A tryptophan on a strand of the target, a Staphylococcus ASCH domain-containing protein, marks a site where aromatic side chains mingle with acidic ones. The binder is a helical miniprotein of 94 residues that ends in a loop-like tail. Every structure and outcome here is a computed prediction, and none comes from an experiment.

Target sequence: MAIEDYWKTFVSHYPKYQNKPYTAWQFGVDPNKLADLVKRGIKTATTSGLAFYIADQEPLPKVGDLSMVLDAQNNPICIIKNTKVYQTPFSEVSEMHAYKEGEGDRTLNYWRTVHTDFFMKEFNSINQSFSEEEIMVCEEFECIHTF

Starting binder: EDLFSSEFSEENKEEIKRAFKEFRKKVKDKKLKKLDSAEKSEFVRLVARLFKKYGREFLIKVFSSLAKEDPKNRDLYEEALNLVKNEQIGQVKF

Structure prediction before any mutation:
């Protein structure tokens, strides 16, 4: 069943979204586990790097954006809707954001450890050095439908 | 109209093939399923840049062709084809 068919099923139940755009994607780390955390309501936030939006000239995420979260085999798991978007330096990401990301023990220390590893590799891939002053794009969301 | 002569299409196809060979070398010949999260993220970004430059329909044709012509890198071409067909070309999120 194609991703488009899952969307059509969703909008058949929620006609107000019939003409709304959406994107479909996997989390960049452990997509099966993170998709499951979202489906279970444990993960309600995500983080990406502002530098990559600028580098690729892509629009920033905004409140109201709809996303279809996929597992590692590209199966639709759920649909989420952005409820808050903000930017903050990596060094200033809060304990509350780390908790909302729902990963590991949900502490800021765990969050900083795994995201430092991830971003060091990501920035290296575009021949840049990661620093804790890099601007994060933080999104909060709610799961509005599960498949 | 045929916007791409066979010579023009082959030049762009070879450029794309080189980009995938360079990626494979950078990840030390690892197969797609063995890539770590940052390497997978880098691959998604590579495909997204190509999508922006060449567009969906051209890339579907090119990746389909390269999967047959360069079987050593078939795993990468098949995943790229999936990313392009489903437009999974946005920024990677953790």

Each variant carries edits to the binder and is compared with the template, the best design up to that point.

What happens when K26R and A38L are made together? K26, in the first helix, has no lasting target contact, while A38, in the second, rests against target K121. The pair is predicted to destabilize the complex, and the model cannot place the binder reliably. Leucine may be too large for the space beside K121, but the two edits cannot be judged separately.

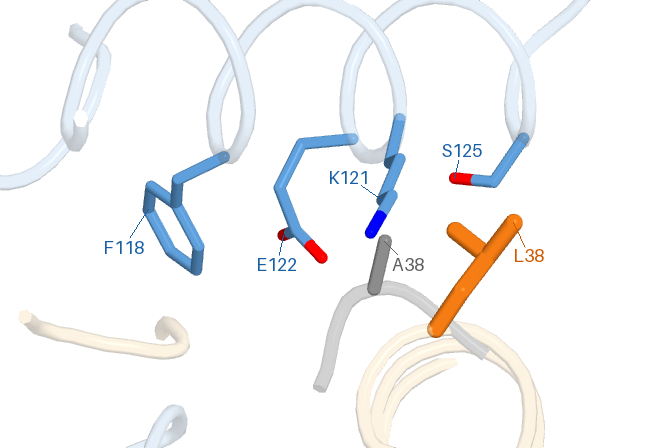
A38L is shown near target F118, K121, E122 and S125, with the old side chain gray, the new one orange and target residues blue. Throughout, dashed lines are the polar contacts of just the one model drawn; the description keeps to bonds found in a majority of the models.

What does S37F do to the second helix, where the serine lies against target V29? Predicted affinity is essentially unchanged, and the template stays. The phenylalanine also touches V29, and binder K52 gains a salt bridge to target E58. The larger ring finds no new partner, which may explain the tie.

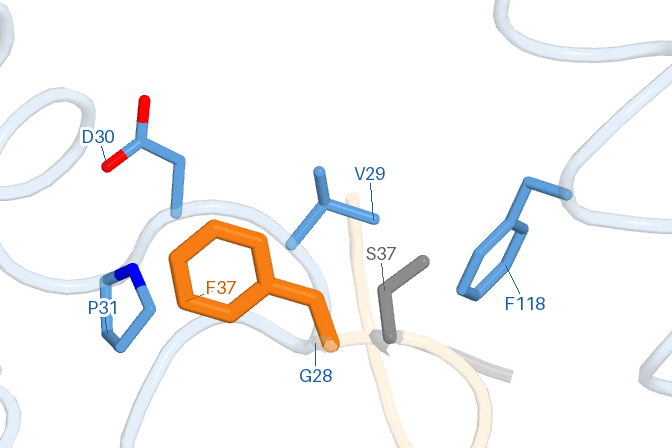
S37F is shown with target G28, V29 and F118.

How does F51Y fare, at a second-helix position with no steady target contact? It is predicted to improve binding, and Y51 enters the template. The tyrosine makes no steady contact either, but binder R49 now forms a salt bridge with target D56. Any benefit is probably indirect.

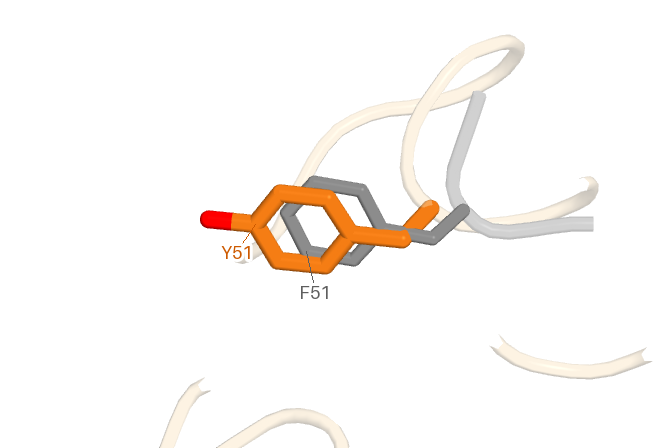
F51Y is shown with no target residue close enough to draw.

What about F94T, at the binder's C-terminus? The phenylalanine sits among target V29, L34, E103, V114, H115 and F118, and its backbone hydrogen-bonds to K43, T46 and T47. Predicted affinity holds about level, so F94 remains. Threonine keeps the backbone bonds, touches H115 and F118, and adds hydrogen bonds to H115 and the T47 backbone. These may offset the lost packing, and the ring appears dispensable.

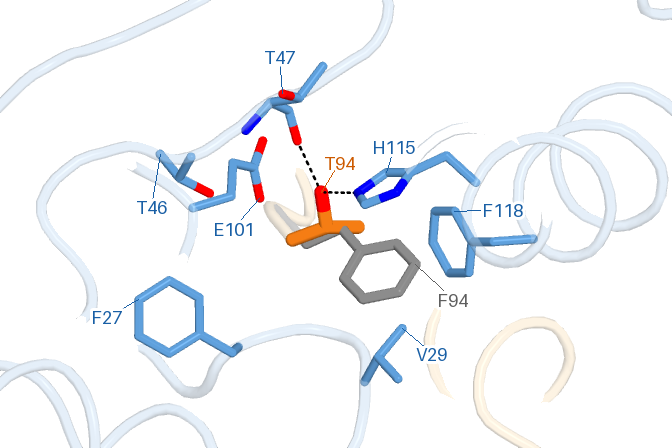
F94T is shown with target T46, T47, H115 and F118.

How does the tail respond to Q88M? The glutamine leans on target L70 and hydrogen-bonds to N74. The variant is predicted to bind about as well as the template and is not kept. Methionine packs against both residues, apparently trading a hydrogen bond for nonpolar contact of similar worth.

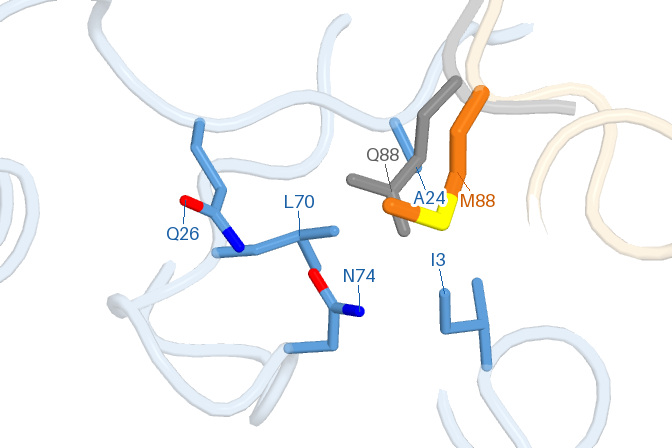
Q88M is shown with target L70 and N74.

What follows from K52I in the second helix? The lysine hydrogen-bonds to the backbone of target D56 and Q57. Predicted affinity decreases sharply, and no dependable binding geometry emerges. Isoleucine is shorter and has no amino group to offer backbone carbonyls, so an anchor is probably lost.

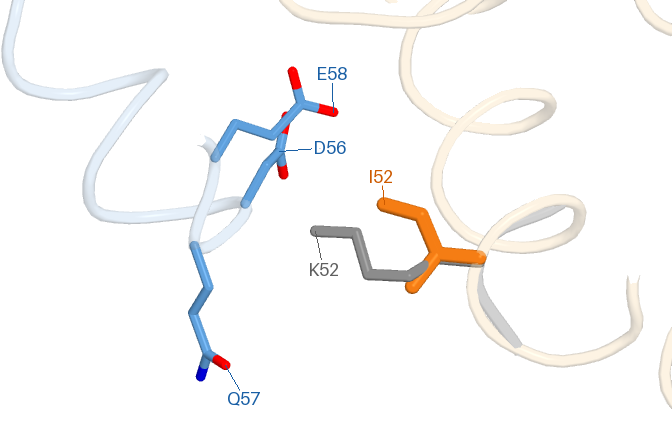
K52I is laid onto the earlier design's pose beside target D56, Q57 and E58.

What does Q91I do in the tail? The glutamine lies against target F52, Y53 and E58, with hydrogen bonds to D56, E58 and the F52 backbone. The edit is predicted to stabilize the complex and is carried forward. Isoleucine gives up those bonds and packs against F52, Y53, D56 and E58, while binder R45 switches its salt bridge from target E122 to D56. A compact nonpolar side chain seems to suit the two aromatic rings.

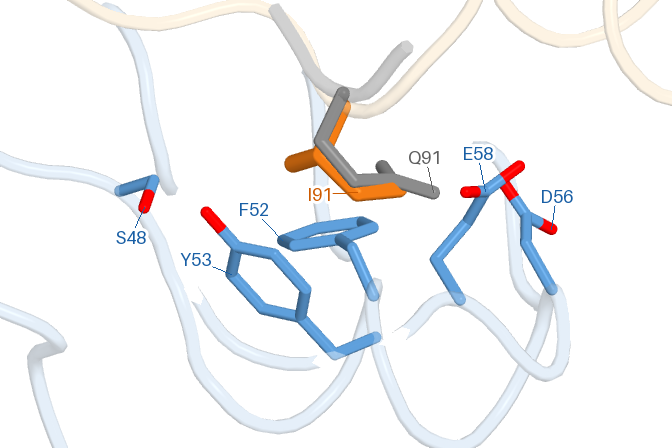
Q91I is shown with target F52, Y53, D56 and E58.

What comes of pairing A38D with S41P? In the second helix, A38 touches target K121 and S41 hydrogen-bonds to E122. Together the edits are predicted to impair binding severely, leaving the binder's position uncertain. Proline removes the hydroxyl and may distort the helix, while aspartate adds charge near E122. Either or both could be responsible.

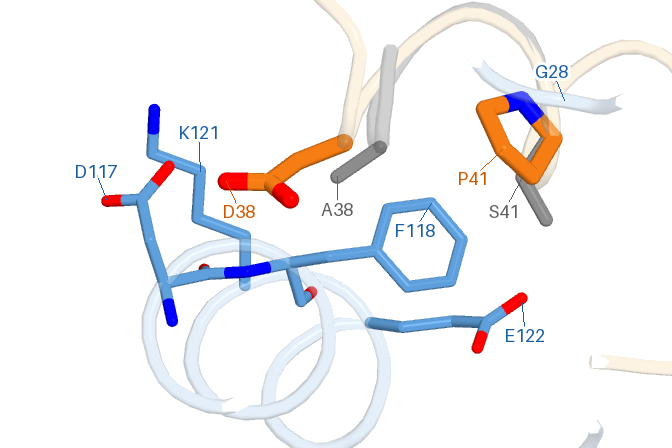
A38D and S41P are laid onto the earlier design's pose near target F118, K121 and E122.

How does F94L compare? The terminal phenylalanine still reaches from target V29 and L34 to H115 and F118. Predicted affinity increases, and L94 joins the template. Leucine keeps the backbone bonds to K43, T46 and T47 and nestles against G28, V29, H115 and F118. Since threonine only matches phenylalanine, a medium-sized nonpolar side chain may offer the best balance of fit and burial.

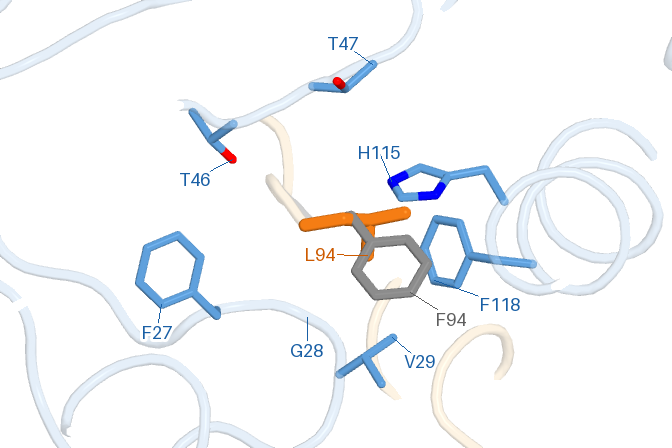
F94L is shown with target G28, V29, H115 and F118.

What is the effect of K26N with G90N? K26 only grazes target N124 and S125, and G90, in the tail, brushes E58. The combination is predicted to destabilize the complex. N26 has no lasting contact, while N90 meets target T23. The tail may need glycine's flexibility, although neither edit is tested alone.

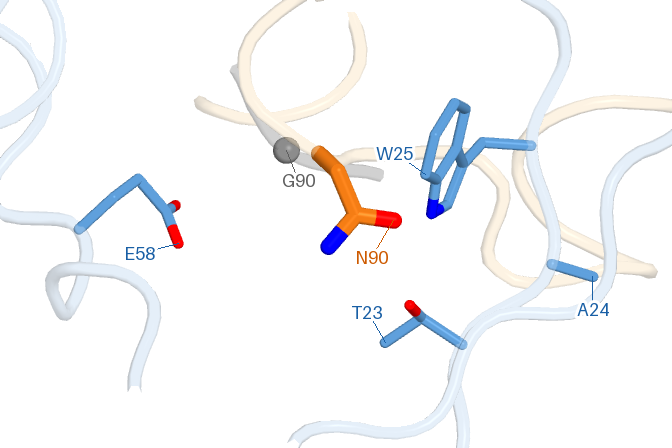
G90N is shown with target T23, A24, W25 and E58.

Where does R49H lead? This second-helix arginine forms a salt bridge with target D56. Predicted affinity decreases. Histidine holds no steady contact, probably because it is too short and too rarely charged to pair with the aspartate.

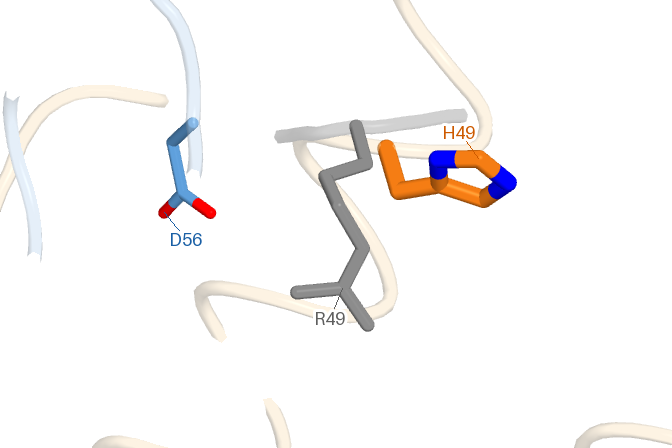
R49H is shown with target D56.

And R45W, one helical turn away? R45 lies along target F52, forms a salt bridge with D56 and hydrogen-bonds to S125. The edit is predicted to destabilize the complex greatly, and the model settles on no trustworthy arrangement. Tryptophan cannot replace the charge pairing, and its rigid rings may crowd the interface.

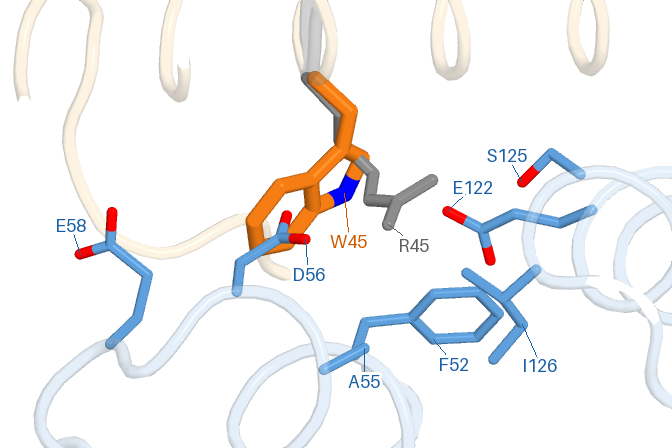
R45W is laid onto the earlier design's pose near target F52, D56 and S125.

How does I91R perform, where isoleucine packs against target F52, Y53, D56 and E58? Predicted affinity decreases steeply. Arginine still touches both rings and forms a salt bridge with D56, but binder A38 loses contact with target F118. The new charge pair may not repay the cost of fitting a long, charged group into this aromatic patch.

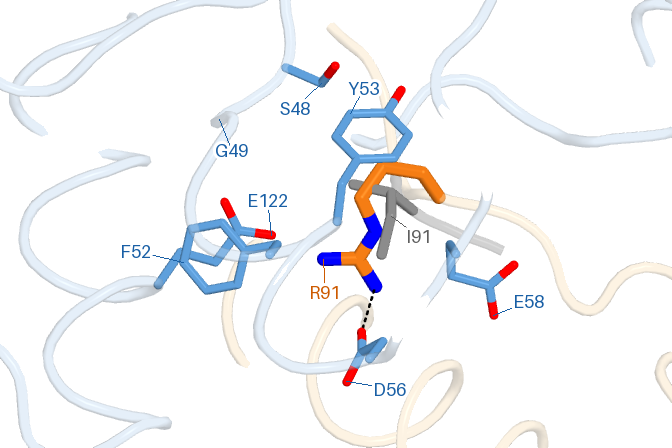
I91R is shown with target F52, Y53, D56 and E58.

What if I91Q replaces that same isoleucine, with its aromatic and acidic neighbors? The reversal is predicted to impair binding. Glutamine recovers its hydrogen bonds to target D56, E58 and the F52 backbone. With the arginine result, this suggests that nonpolar fit matters more here than polar bonds, which must compete with water.

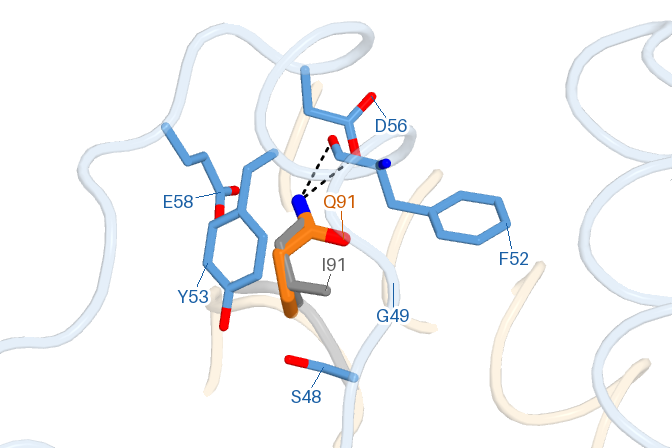
I91Q is shown with target F52, Y53, D56 and E58.

What does K93E change in the tail? The lysine lies against target W25 and T46, forms a salt bridge with E139, and shares a backbone hydrogen bond with G28. The edit is predicted to impair binding heavily. Glutamate keeps the backbone bond and the W25 contact, and adds hydrogen bonds to T46 and Y53, but its negative charge sits close to E139. Repulsion in place of attraction is the likely cause.

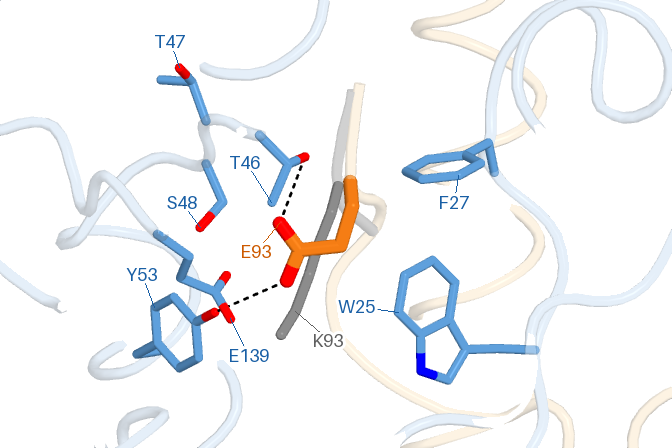
K93E is shown with target W25, T46, Y53 and E139.

How does K52L fare? In this template, the lysine bonds to the backbone of target D56 and Q57 and forms a salt bridge with E58. A large decrease in affinity is predicted. Leucine only skims D56 and E58, and binder S37 and A38 lose contacts with target G28 and F118, respectively. As with isoleucine, a nonpolar side chain seems unable to stand in for the charged amino group.

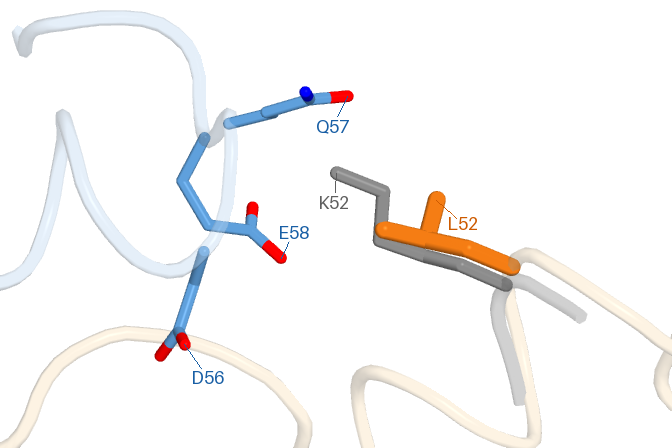
K52L is shown with target D56, Q57 and E58.

What happens with N82E and L83M in the fourth helix? N82 makes only glancing contact with target N74, and L83 has no steady partner. The pair is predicted to stabilize the complex, and both edits are kept. E82 packs against N74 and hydrogen-bonds to it, binder E79 gains a bond there too, and M83 makes no lasting contact. Glutamate's longer reach is a plausible reason, but the credit cannot be divided.

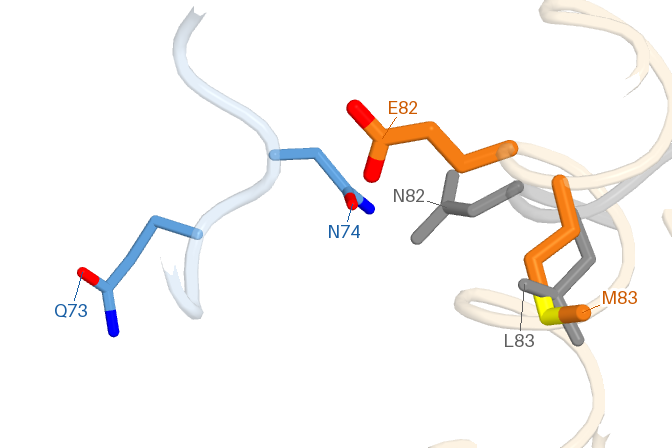
N82E and L83M are shown with target Q73 and N74.

That variant is the best overall, carrying F51Y, Q91I, F94L, N82E and L83M. Its predicted binding is far better than that of the starting design, and its interface is modelled with confidence.

Final binder: EDLFSSEFSEENKEEIKRAFKEFRKKVKDKKLKKLDSAEKSEFVRLVARLYKKYGREFLIKVFSSLAKEDPKNRDLYEEALEMVKNEQIGIVKL

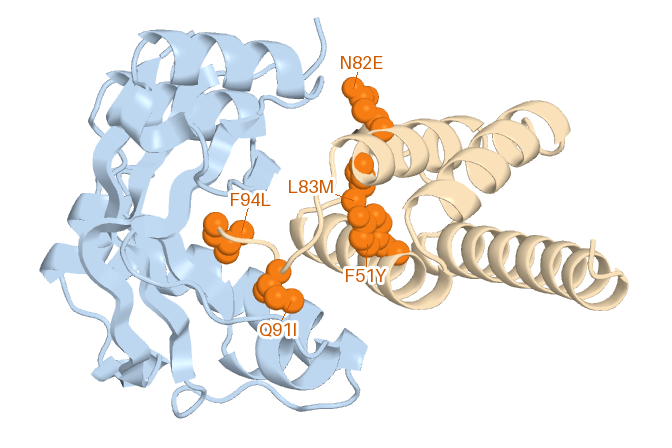
The final complex is shown with the target pale blue, the binder pale orange and the side chains that differ from the start as orange spheres.

What does this target want from a binder? The predictions favor long, positively charged side chains facing its acidic residues: binder R45 and R49 toward target D56, K52 toward E58 and the nearby backbone, and K93 toward E139. In the tail, they favor compact nonpolar side chains, with isoleucine at 91 against target F52 and Y53 and leucine at 94 against V29, H115 and F118, while the tail's backbone bonds to G28, K43, T46 and T47. Tyrosine at binder 51 is favored for unclear reasons, as is glutamate at 82, facing target N74, when paired with methionine at 83. Binder positions 37 and 88 tolerate the nonpolar replacements tried.

The predictions argue against removing any of those positive charges, placing an acid beside target E139, or putting a long polar side chain at binder 91. On weaker evidence from paired edits, they also favor leaving binder K26, A38, S41 and G90 as they are.